Reading the interface of a minibinder against a bacterial aldolase

The starting design is a 79-residue minibinder that lays two helices against a loop-rich surface of its target, the bifunctional 4-hydroxy-2-oxoglutarate aldolase/2-dehydro-3-deoxy-phosphogluconate aldolase from Clostridia. All structures and outcomes here are computed, and none is measured.

Target sequence: MFEKIYNTLKEEKAVAVIRTKTYEEAKEISIAAIKGGMNIIEVTMSVPNAPKLIKELKEEYKNACVGAGTVLTKDAVDACIENNADFIVSPCIDEEVISYANQRKALIIPGLMTMSELNKAYKLGLRFIKVFPGNVVGKAFIGAAKSIFPDLSIMPTGGVNKDNIDEWIQIGADCSGIGSDLNKVYKSNGAAGVTEYCAEVISKVKSL

Starting design: GMTVEQLRKRVAFLESSLEDHPDEYQQAKELYQQFMGQGKKESAQSFFNMMKALKKAHGENKEQLVEARAAYAAAKAAQ

Folding the sequences together gives this model.
Amino acid sequence: MFEKIYNTLKEEKAVAVIRTKTYEEAKEISIAAIKGGMNIIEVTMSVPNAPKLIKELKEEYKNACVGAGTVLTKDAVDACIENNADFIVSPCIDEEVISYANQRKALIIPGLMTMSELNKAYKLGLRFIKVFPGNVVGKAFIGAAKSIFPDLSIMPTGGVNKDNIDEWIQIGADCSGIGSDLNKVYKSNGAAGVTEYCAEVISKVKSL
Amino acid sequence: GMTVEQLRKRVAFLESSLEDHPDEYQQAKELYQQFMGQGKKESAQSFFNMMKALKKAHGENKEQLVEARAAYAAAKAAQ
Repeated sequence: MFEKIYNTLKEEKAVAVIRTKTYEEAKEISIAAIKGGMNIIEVTMSVPNAPKLIKELKEEYKNACVGAGTVLTKDAVDACIENNADFIVSPCIDEEVISYANQRKALIIPGLMTMSELNKAYKLGLRFIKVFPGNVVGKAFIGAAKSIFPDLSIMPTGGVNKDNIDEWIQIGADCSGIGSDLNKVYKSNGAAGVTEYCAEVISKVKSL
Repeated sequence: GMTVEQLRKRVAFLESSLEDHPDEYQQAKELYQQFMGQGKKESAQSFFNMMKALKKAHGENKEQLVEARAAYAAAKAAQ
């Protein structure tokens, strides 16, 4: 049902996760990431006016894949759909939100930490999940999950950066989210720094 | 053994992890509170468990950073 989006996530391998205090910072970081070649953007709903930003990015950057993160409610699912989000990330297994997203034919990727949560997502028909926080759950979880559910796609987020994203992909992650390093680089070197950082990430994943 | 460059990267990673912890913990706490406010206790429990895991990892990262800095200093001195 979501094969094109799944393939885009797996081919690009790197997702810019945007969590900022202001709309303006989120927009600047998102554009900088796209200019650096990171074409997958996850705008967290904690960003002021996140649905508007998703719509603007999709309109301005036709080749970008833009989704929403931290989606907690059915109303937030509706806002994402109304603003043409390509995918929706929830922070946990919430059956009401997942079932509603499925009913609306919106791609939802839930975050989880455990095999029990993964089994729940799988039984709800989901085949793409986020492991969060990745650095706490650990790389071994990916291999274990895929040995049990070979058709599962996994996106670890949390502790992933330009220096280790290749390790995550090599152990079996289908793509990975990078968030906190983008904020740090933006604070230190502005939008140009973010663009350079993202170009390094893309260069590293393409060499795999 | 790890190379000098591998040890430098490990030190940098641990330092970054310690720097990120307050925001990561606060985010988990806010999600816990939001799901408790919605009456969604199972979802809230997930974030309570995440808060515990983050606290444990933070303590471990502090210890590992001490060891990593010592190993880096020793490897650099032998260079």

On the binder's first helix, Glu19 and Asp20 form salt bridges with target Lys184, while Leu31 and Phe35 cover target Leu72, Pro91 and Cys92. Lys40, in the following loop, pairs with target Asp94 and Glu96. On the second helix, Phe47 rests on target Pro91 and Cys92, and Met50 on target Met113, Phe132 and Pro133. Each step makes mutations in the parent sequence, the best binder so far, and is compared with it.

Step 1. Which binds more strongly, the S46V variant or the parent sequence?

Prediction: The parent sequence is expected to. Ser46, on the binder's second helix, hydrogen bonds to target Glu117. Valine has no hydroxyl and only grazes Glu117 and Cys92, and binder Glu42 loses its salt bridge to target Lys120. The missing polar contacts probably account for the decline.

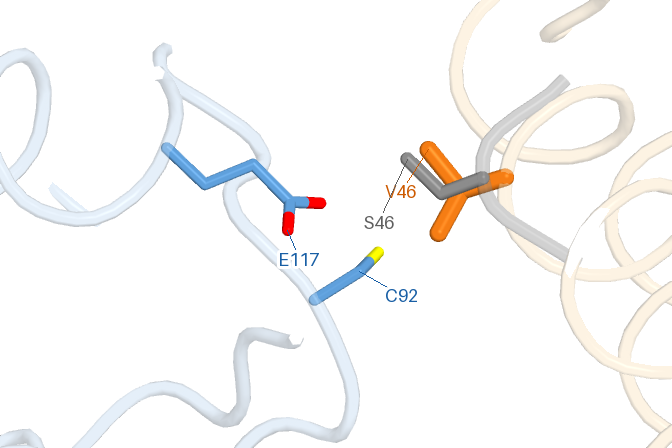
S46V beside target Cys92 and Glu117, with the old side chain gray, the new one orange and the target's residues blue. These views use one predicted model apiece and draw its polar contacts as dashes; the discussion ignores those that don't recur across predictions.

Step 2. Do F13V and L54F together enhance affinity?

Prediction: No, predicted affinity is diminished. Position 13, on the first helix, makes only faint contact either way. Phe54, on the second, presses against target Phe132, Pro133 and Val136, where leucine made little contact, but binder Leu31 and Phe35 lose some packing. The added bulk may shift the binder, though either mutation could be responsible.

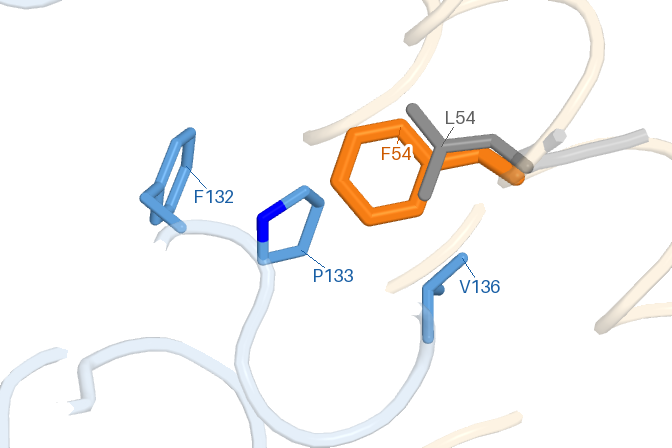
L54F beside target Phe132, Pro133 and Val136.

Step 3. Where does L31I stand relative to the parent sequence?

Prediction: Level with it, so the mutation is not kept. Isoleucine stays on target Pro91 and trades Leu72 for Thr70, while binder Gln34 takes up contact with Leu72. This patch seems to accept either hydrophobic shape.

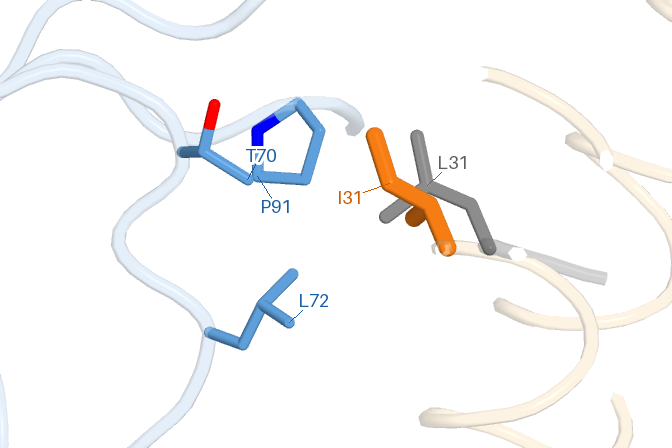
L31I beside target Thr70, Leu72 and Pro91.

Step 4. Does combining Q34L and M50F hurt or help binding?

Prediction: It hurts badly in the model. In the parent sequence, Gln34 brushes target Leu72 and Met50 lies on target Met113, Phe132 and Pro133. The variant cannot be placed reliably, so there are no new contacts to read. A rigid ring may fit poorly at position 50, but this pair cannot establish that.

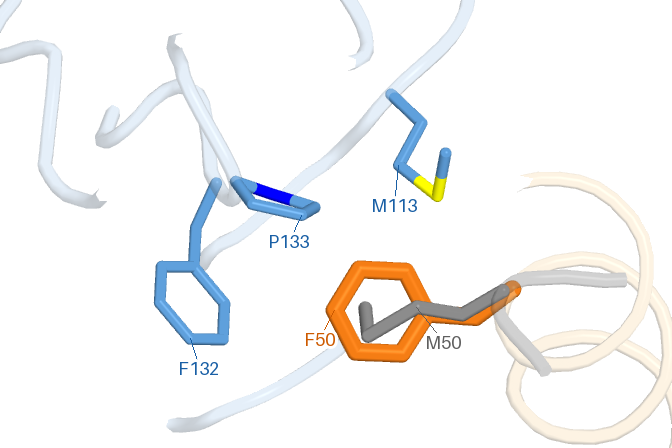
M50F with target Met113, Phe132 and Pro133.

Step 5. Is it correct that F13M with L31M outperforms the parent sequence?

Prediction: No, it underperforms. Met13 gives up phenylalanine's light contacts with target Asn135, Gly159 and Asn164, and Met31 keeps target Leu72 but loses Pro91. Either loss could matter, and a new hydrogen bond from binder Gln27 to target Arg19 apparently does not compensate.

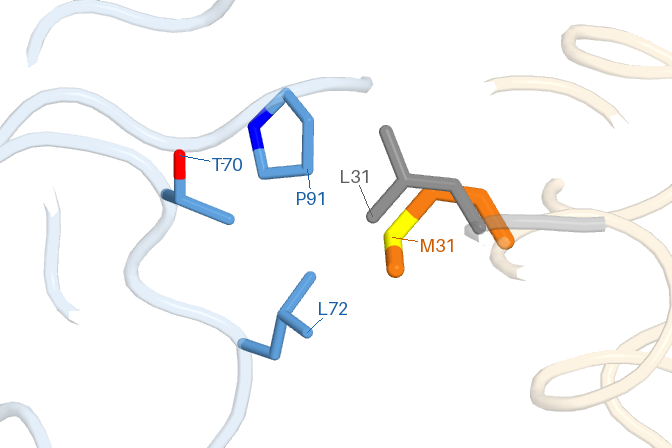
L31M beside target Thr70, Leu72 and Pro91.

Step 6. Ranking F47M against the parent sequence, which binds more strongly?

Prediction: The variant is modelled as stronger and becomes the parent sequence. Methionine covers target Pro91 and Cys92 as phenylalanine did. Binder Ser46 loses its hydrogen bond, but the first helix gains contacts: Lys9 forms a salt bridge with target Glu167, and Phe13 and Ser17 engage target Asn135. A slimmer, flexible side chain may let the whole binder settle better.

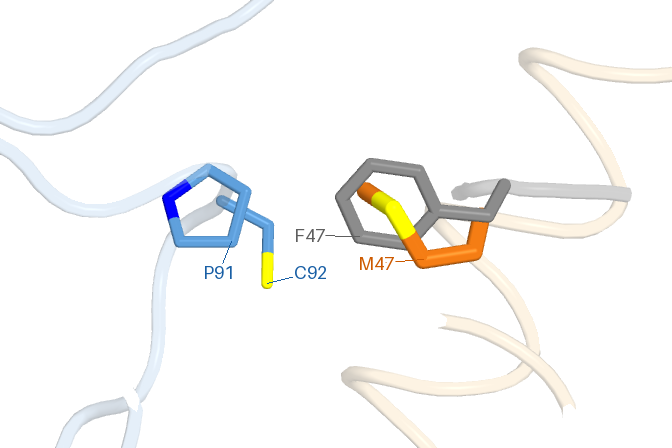
F47M beside target Pro91 and Cys92.

Step 7. Does the variant with D23Q and L54V show enhanced affinity?

Prediction: Yes, computed affinity is enhanced, and both mutations join F47M in the parent sequence. Asp23 had no lasting contact, whereas Gln23 just reaches target Arg19 and Ser180. Leu54 rested on target Pro133, whereas valine only skims Pro133 and Val136. Meanwhile binder Glu24 now lies against Pro133 and hydrogen bonds to target Asn135. That indirect gain may explain the result, but neither mutation can be credited alone.

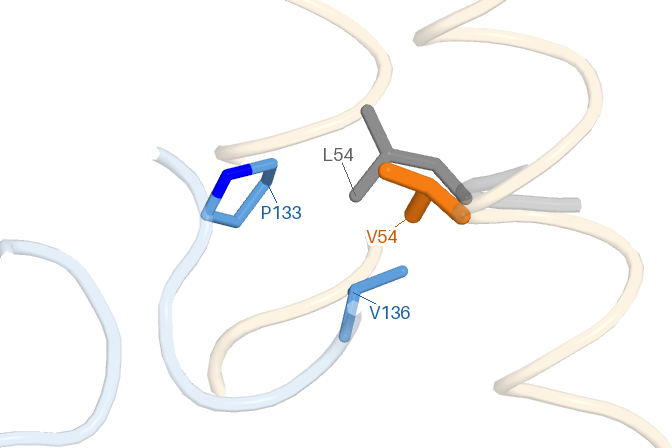
L54V beside target Pro133 and Val136.

Step 8. Where does M50Y fall relative to the parent sequence?

Prediction: Behind it. Tyrosine meets the same target residues as methionine, Met113, Phe132 and Pro133, and binder Ala53 adds contact with Met113, so the contacts do not explain the loss. A bulky ring with a polar hydroxyl may be awkward on this hydrophobic patch.

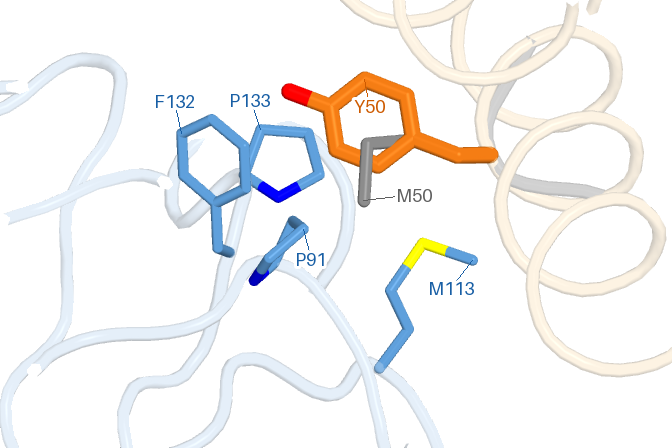
M50Y beside target Pro91, Met113, Phe132 and Pro133.

Step 9. Do E24Q and M50V together hurt or help?

Prediction: Neither. Gln24 preserves glutamate's contact with target Pro133 and its hydrogen bond to Asn135, which suggests the charge is dispensable. The shorter Val50 keeps target Met113 and Pro133 but loses Phe132, while binder Ala53 closes onto Met113.

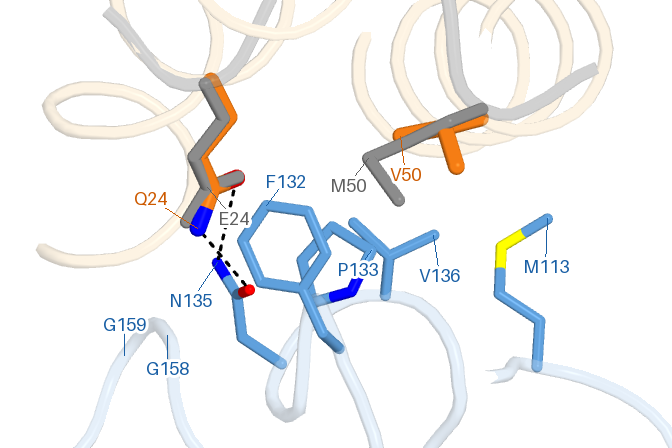
E24Q and M50V with target Met113, Phe132, Pro133, Asn135, Val136, Gly158 and Gly159.

Step 10. Is it fair to say that K9R with S16Y outperforms the parent sequence?

Prediction: No, it falls far short. In the parent sequence, Lys9 pairs with target Glu167 and Ser16 lightly touches target Asn161. The variant has no dependable bound arrangement. Arginine keeps the positive charge, whereas tyrosine is much larger than serine, so crowding at position 16 is a plausible but unproven cause.

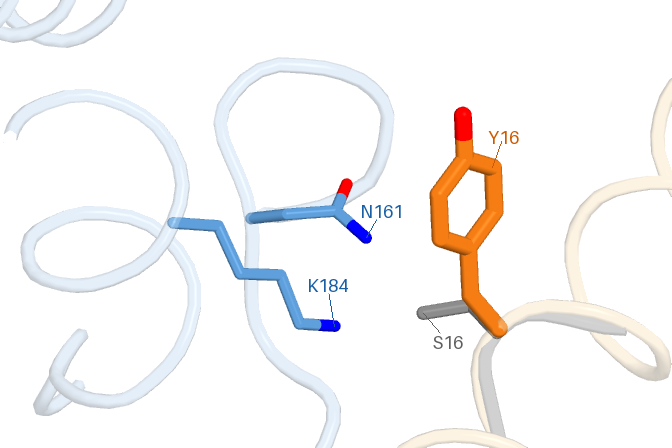
S16Y with target Asn161 and Lys184, the variant laid onto the earlier design's pose.

Step 11. Which is the stronger binder, the F35M variant or the parent sequence?

Prediction: Neither; they are computed to be about equivalent. Phenylalanine sits firmly on target Leu72, Pro91 and Cys92, which methionine only brushes, and binder Lys40 loses a hydrogen bond to the Leu72 backbone. Binder Gln34 gains packing against Leu72, perhaps making up the difference.

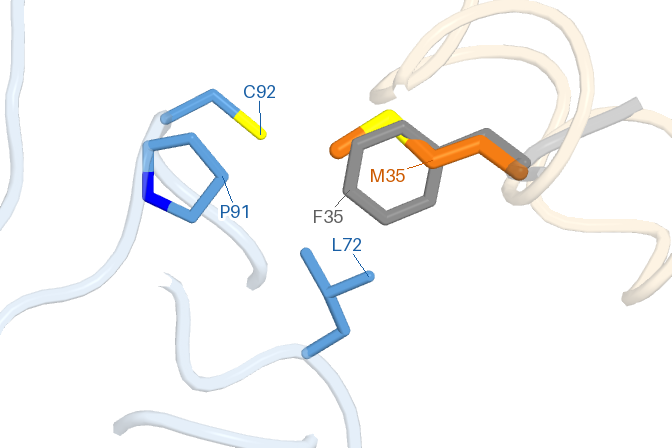
F35M beside target Leu72, Pro91 and Cys92.

Step 12. Does K41D enhance affinity over the parent sequence?

Prediction: No, expected affinity is comparable. At this position, early in the second helix, neither lysine nor aspartate holds a contact with the target. That is probably why even a charge reversal makes little difference.

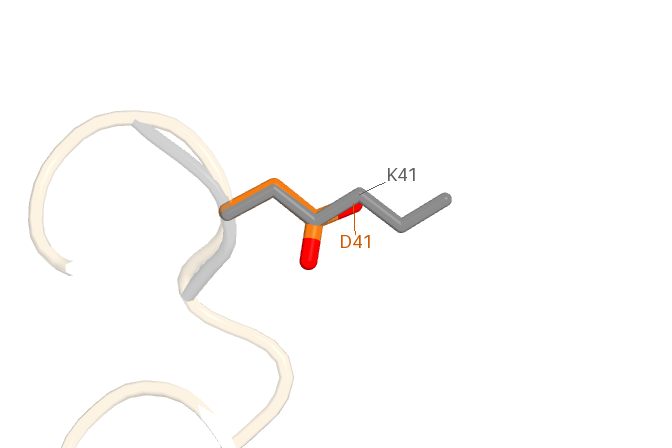
K41D, with no target residue close enough to be drawn.

Step 13. Where does the pair M47Q and M50V stand?

Prediction: Level with the parent sequence. Gln47 exchanges methionine's packing against target Pro91 and Cys92 for a hydrogen bond to the Pro91 backbone, a reminder that a hydrophobic loop still offers polar partners. Val50 again loses target Phe132 as binder Ala53 gains target Met113.

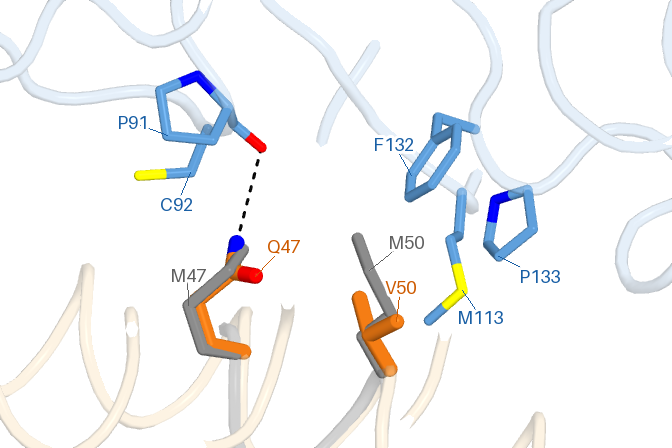
M50V and M47Q with target Pro91, Cys92, Met113, Phe132 and Pro133.

Step 14. Does M50V alone hurt or help?

Prediction: Neither. Valine retains target Met113 and Pro133, and the contact binder Ala53 gains with Met113 may offset the loss of Phe132. Since M50V is neutral alone, its earlier companions E24Q and M47Q are probably close to neutral too.

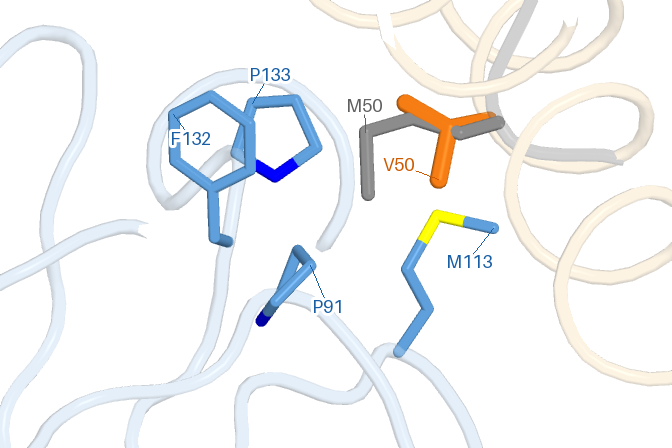
M50V beside target Pro91, Met113, Phe132 and Pro133.

Step 15. Is it correct that Q38M with M47Q outperforms the parent sequence?

Prediction: No, performance is on par. At the end of the first helix, Gln38 only grazed target Thr73, while methionine lies against both Leu72 and Thr73. Gln47 again trades packing for a bond to the target's Pro91 backbone. Binder Lys40 loses its bond to the Leu72 backbone, so gains and losses may cancel.

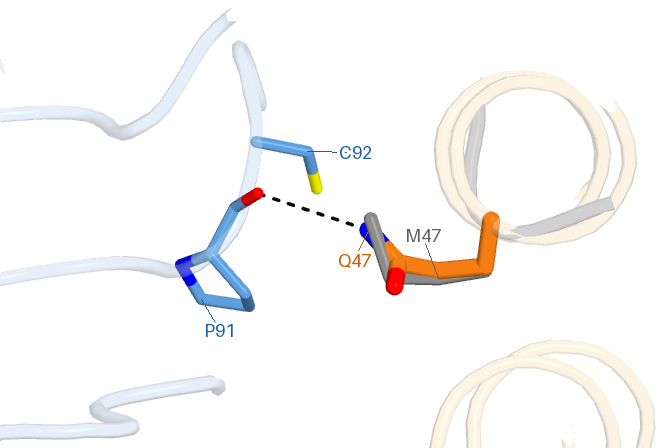
M47Q beside target Pro91 and Cys92.

Step 16. Between the E24V variant and the parent sequence, which binds more strongly?

Prediction: They look equivalent in the model. Valine cannot hydrogen bond to target Asn135, but it keeps Pro133 and adds Phe132. Binder Glu19 also loses its packing against target Lys184. Hydrophobic contact at position 24 seems able to stand in for the polar bond.

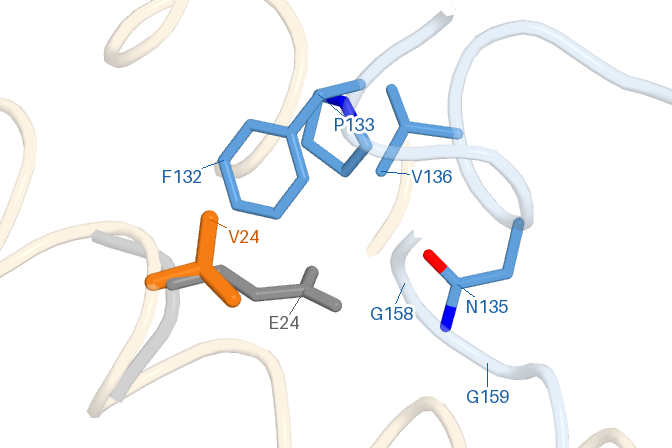
E24V with target Phe132, Pro133, Asn135, Val136, Gly158 and Gly159.

Step 17. Does E24Y show enhanced affinity?

Prediction: No, predicted affinity is comparable. Tyrosine spreads over target Phe132, Pro133 and Asn135, and replaces glutamate's hydrogen bond to Asn135 with one to the Gly159 backbone. There appears to be room for a ring here, yet the broader contact brings no clear benefit.

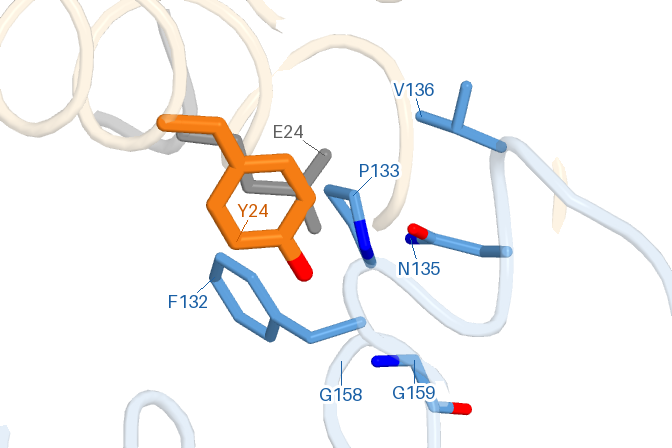
E24Y with target Phe132, Pro133, Asn135, Val136, Gly158 and Gly159.

Step 18. Where do H21E and E24Q together leave the binder?

Prediction: Level with the parent sequence. His21 lightly touches target Asn135 and Val136, and glutamate keeps only the faint contact with Asn135. Gln24 again preserves the packing against target Pro133 and the bond to Asn135, so little changes at the interface.

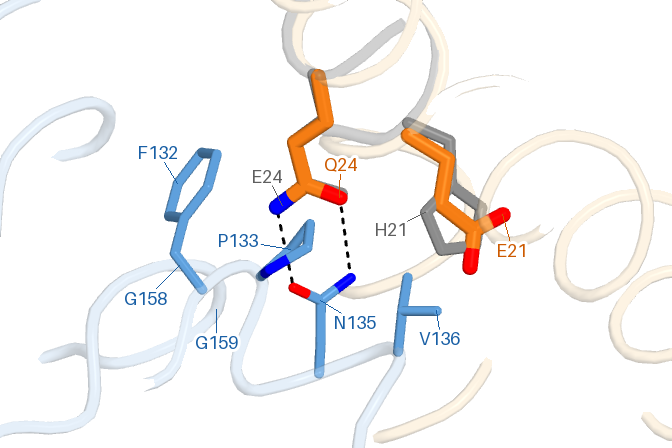
E24Q and H21E with target Phe132, Pro133, Asn135, Val136, Gly158 and Gly159.

The best design overall is the variant from step 7, carrying D23Q, F47M and L54V. It is predicted to bind far better than the starting design, and its interface is modelled with confidence.

Final design: GMTVEQLRKRVAFLESSLEDHPQEYQQAKELYQQFMGQGKKESAQSMFNMMKAVKKAHGENKEQLVEARAAYAAAKAAQ

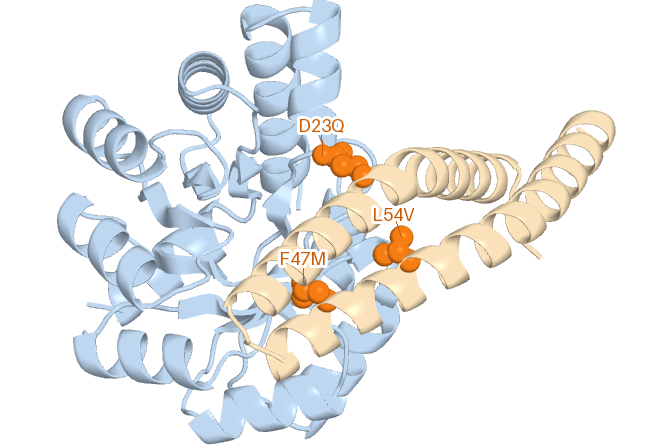
The final complex, with the target pale blue, the binder pale orange and the side chains changed by D23Q, F47M and L54V as orange spheres.

What does this target want from a binder? The predictions favor a hydrophobic center, with binder Leu31, Phe35 and Met47 over target Leu72, Pro91 and Cys92, and binder Met50 over target Met113, Phe132 and Pro133. Complementary charges surround it, although none is tested alone: binder Lys9 meets target Glu167, binder Glu19 and Asp20 meet target Lys184, and binder Lys40 meets target Asp94 and Glu96. Binder Phe13, Ser17 and Glu24 gather around target Asn135.

On the binder's second helix, the predictions favor modest, nonaromatic side chains: methionine or glutamine at 47, methionine or valine at 50, and valine at 54, the last supported only together with Gln23. Parts of the first helix are more permissive, accepting leucine or isoleucine at 31, phenylalanine or methionine at 35, and charged, polar or hydrophobic residues at 24, all of which keep contact with target Pro133.

The predictions argue against rings at binder positions 47 and 50, and against valine at 46, at least in the starting design. Phenylalanine at 54, tyrosine at 16, methionine at 31 and replacements for Phe13 also deserve caution, though that evidence comes only from paired mutations. Side chains that let both helices settle appear to matter more than extra contact at any one position.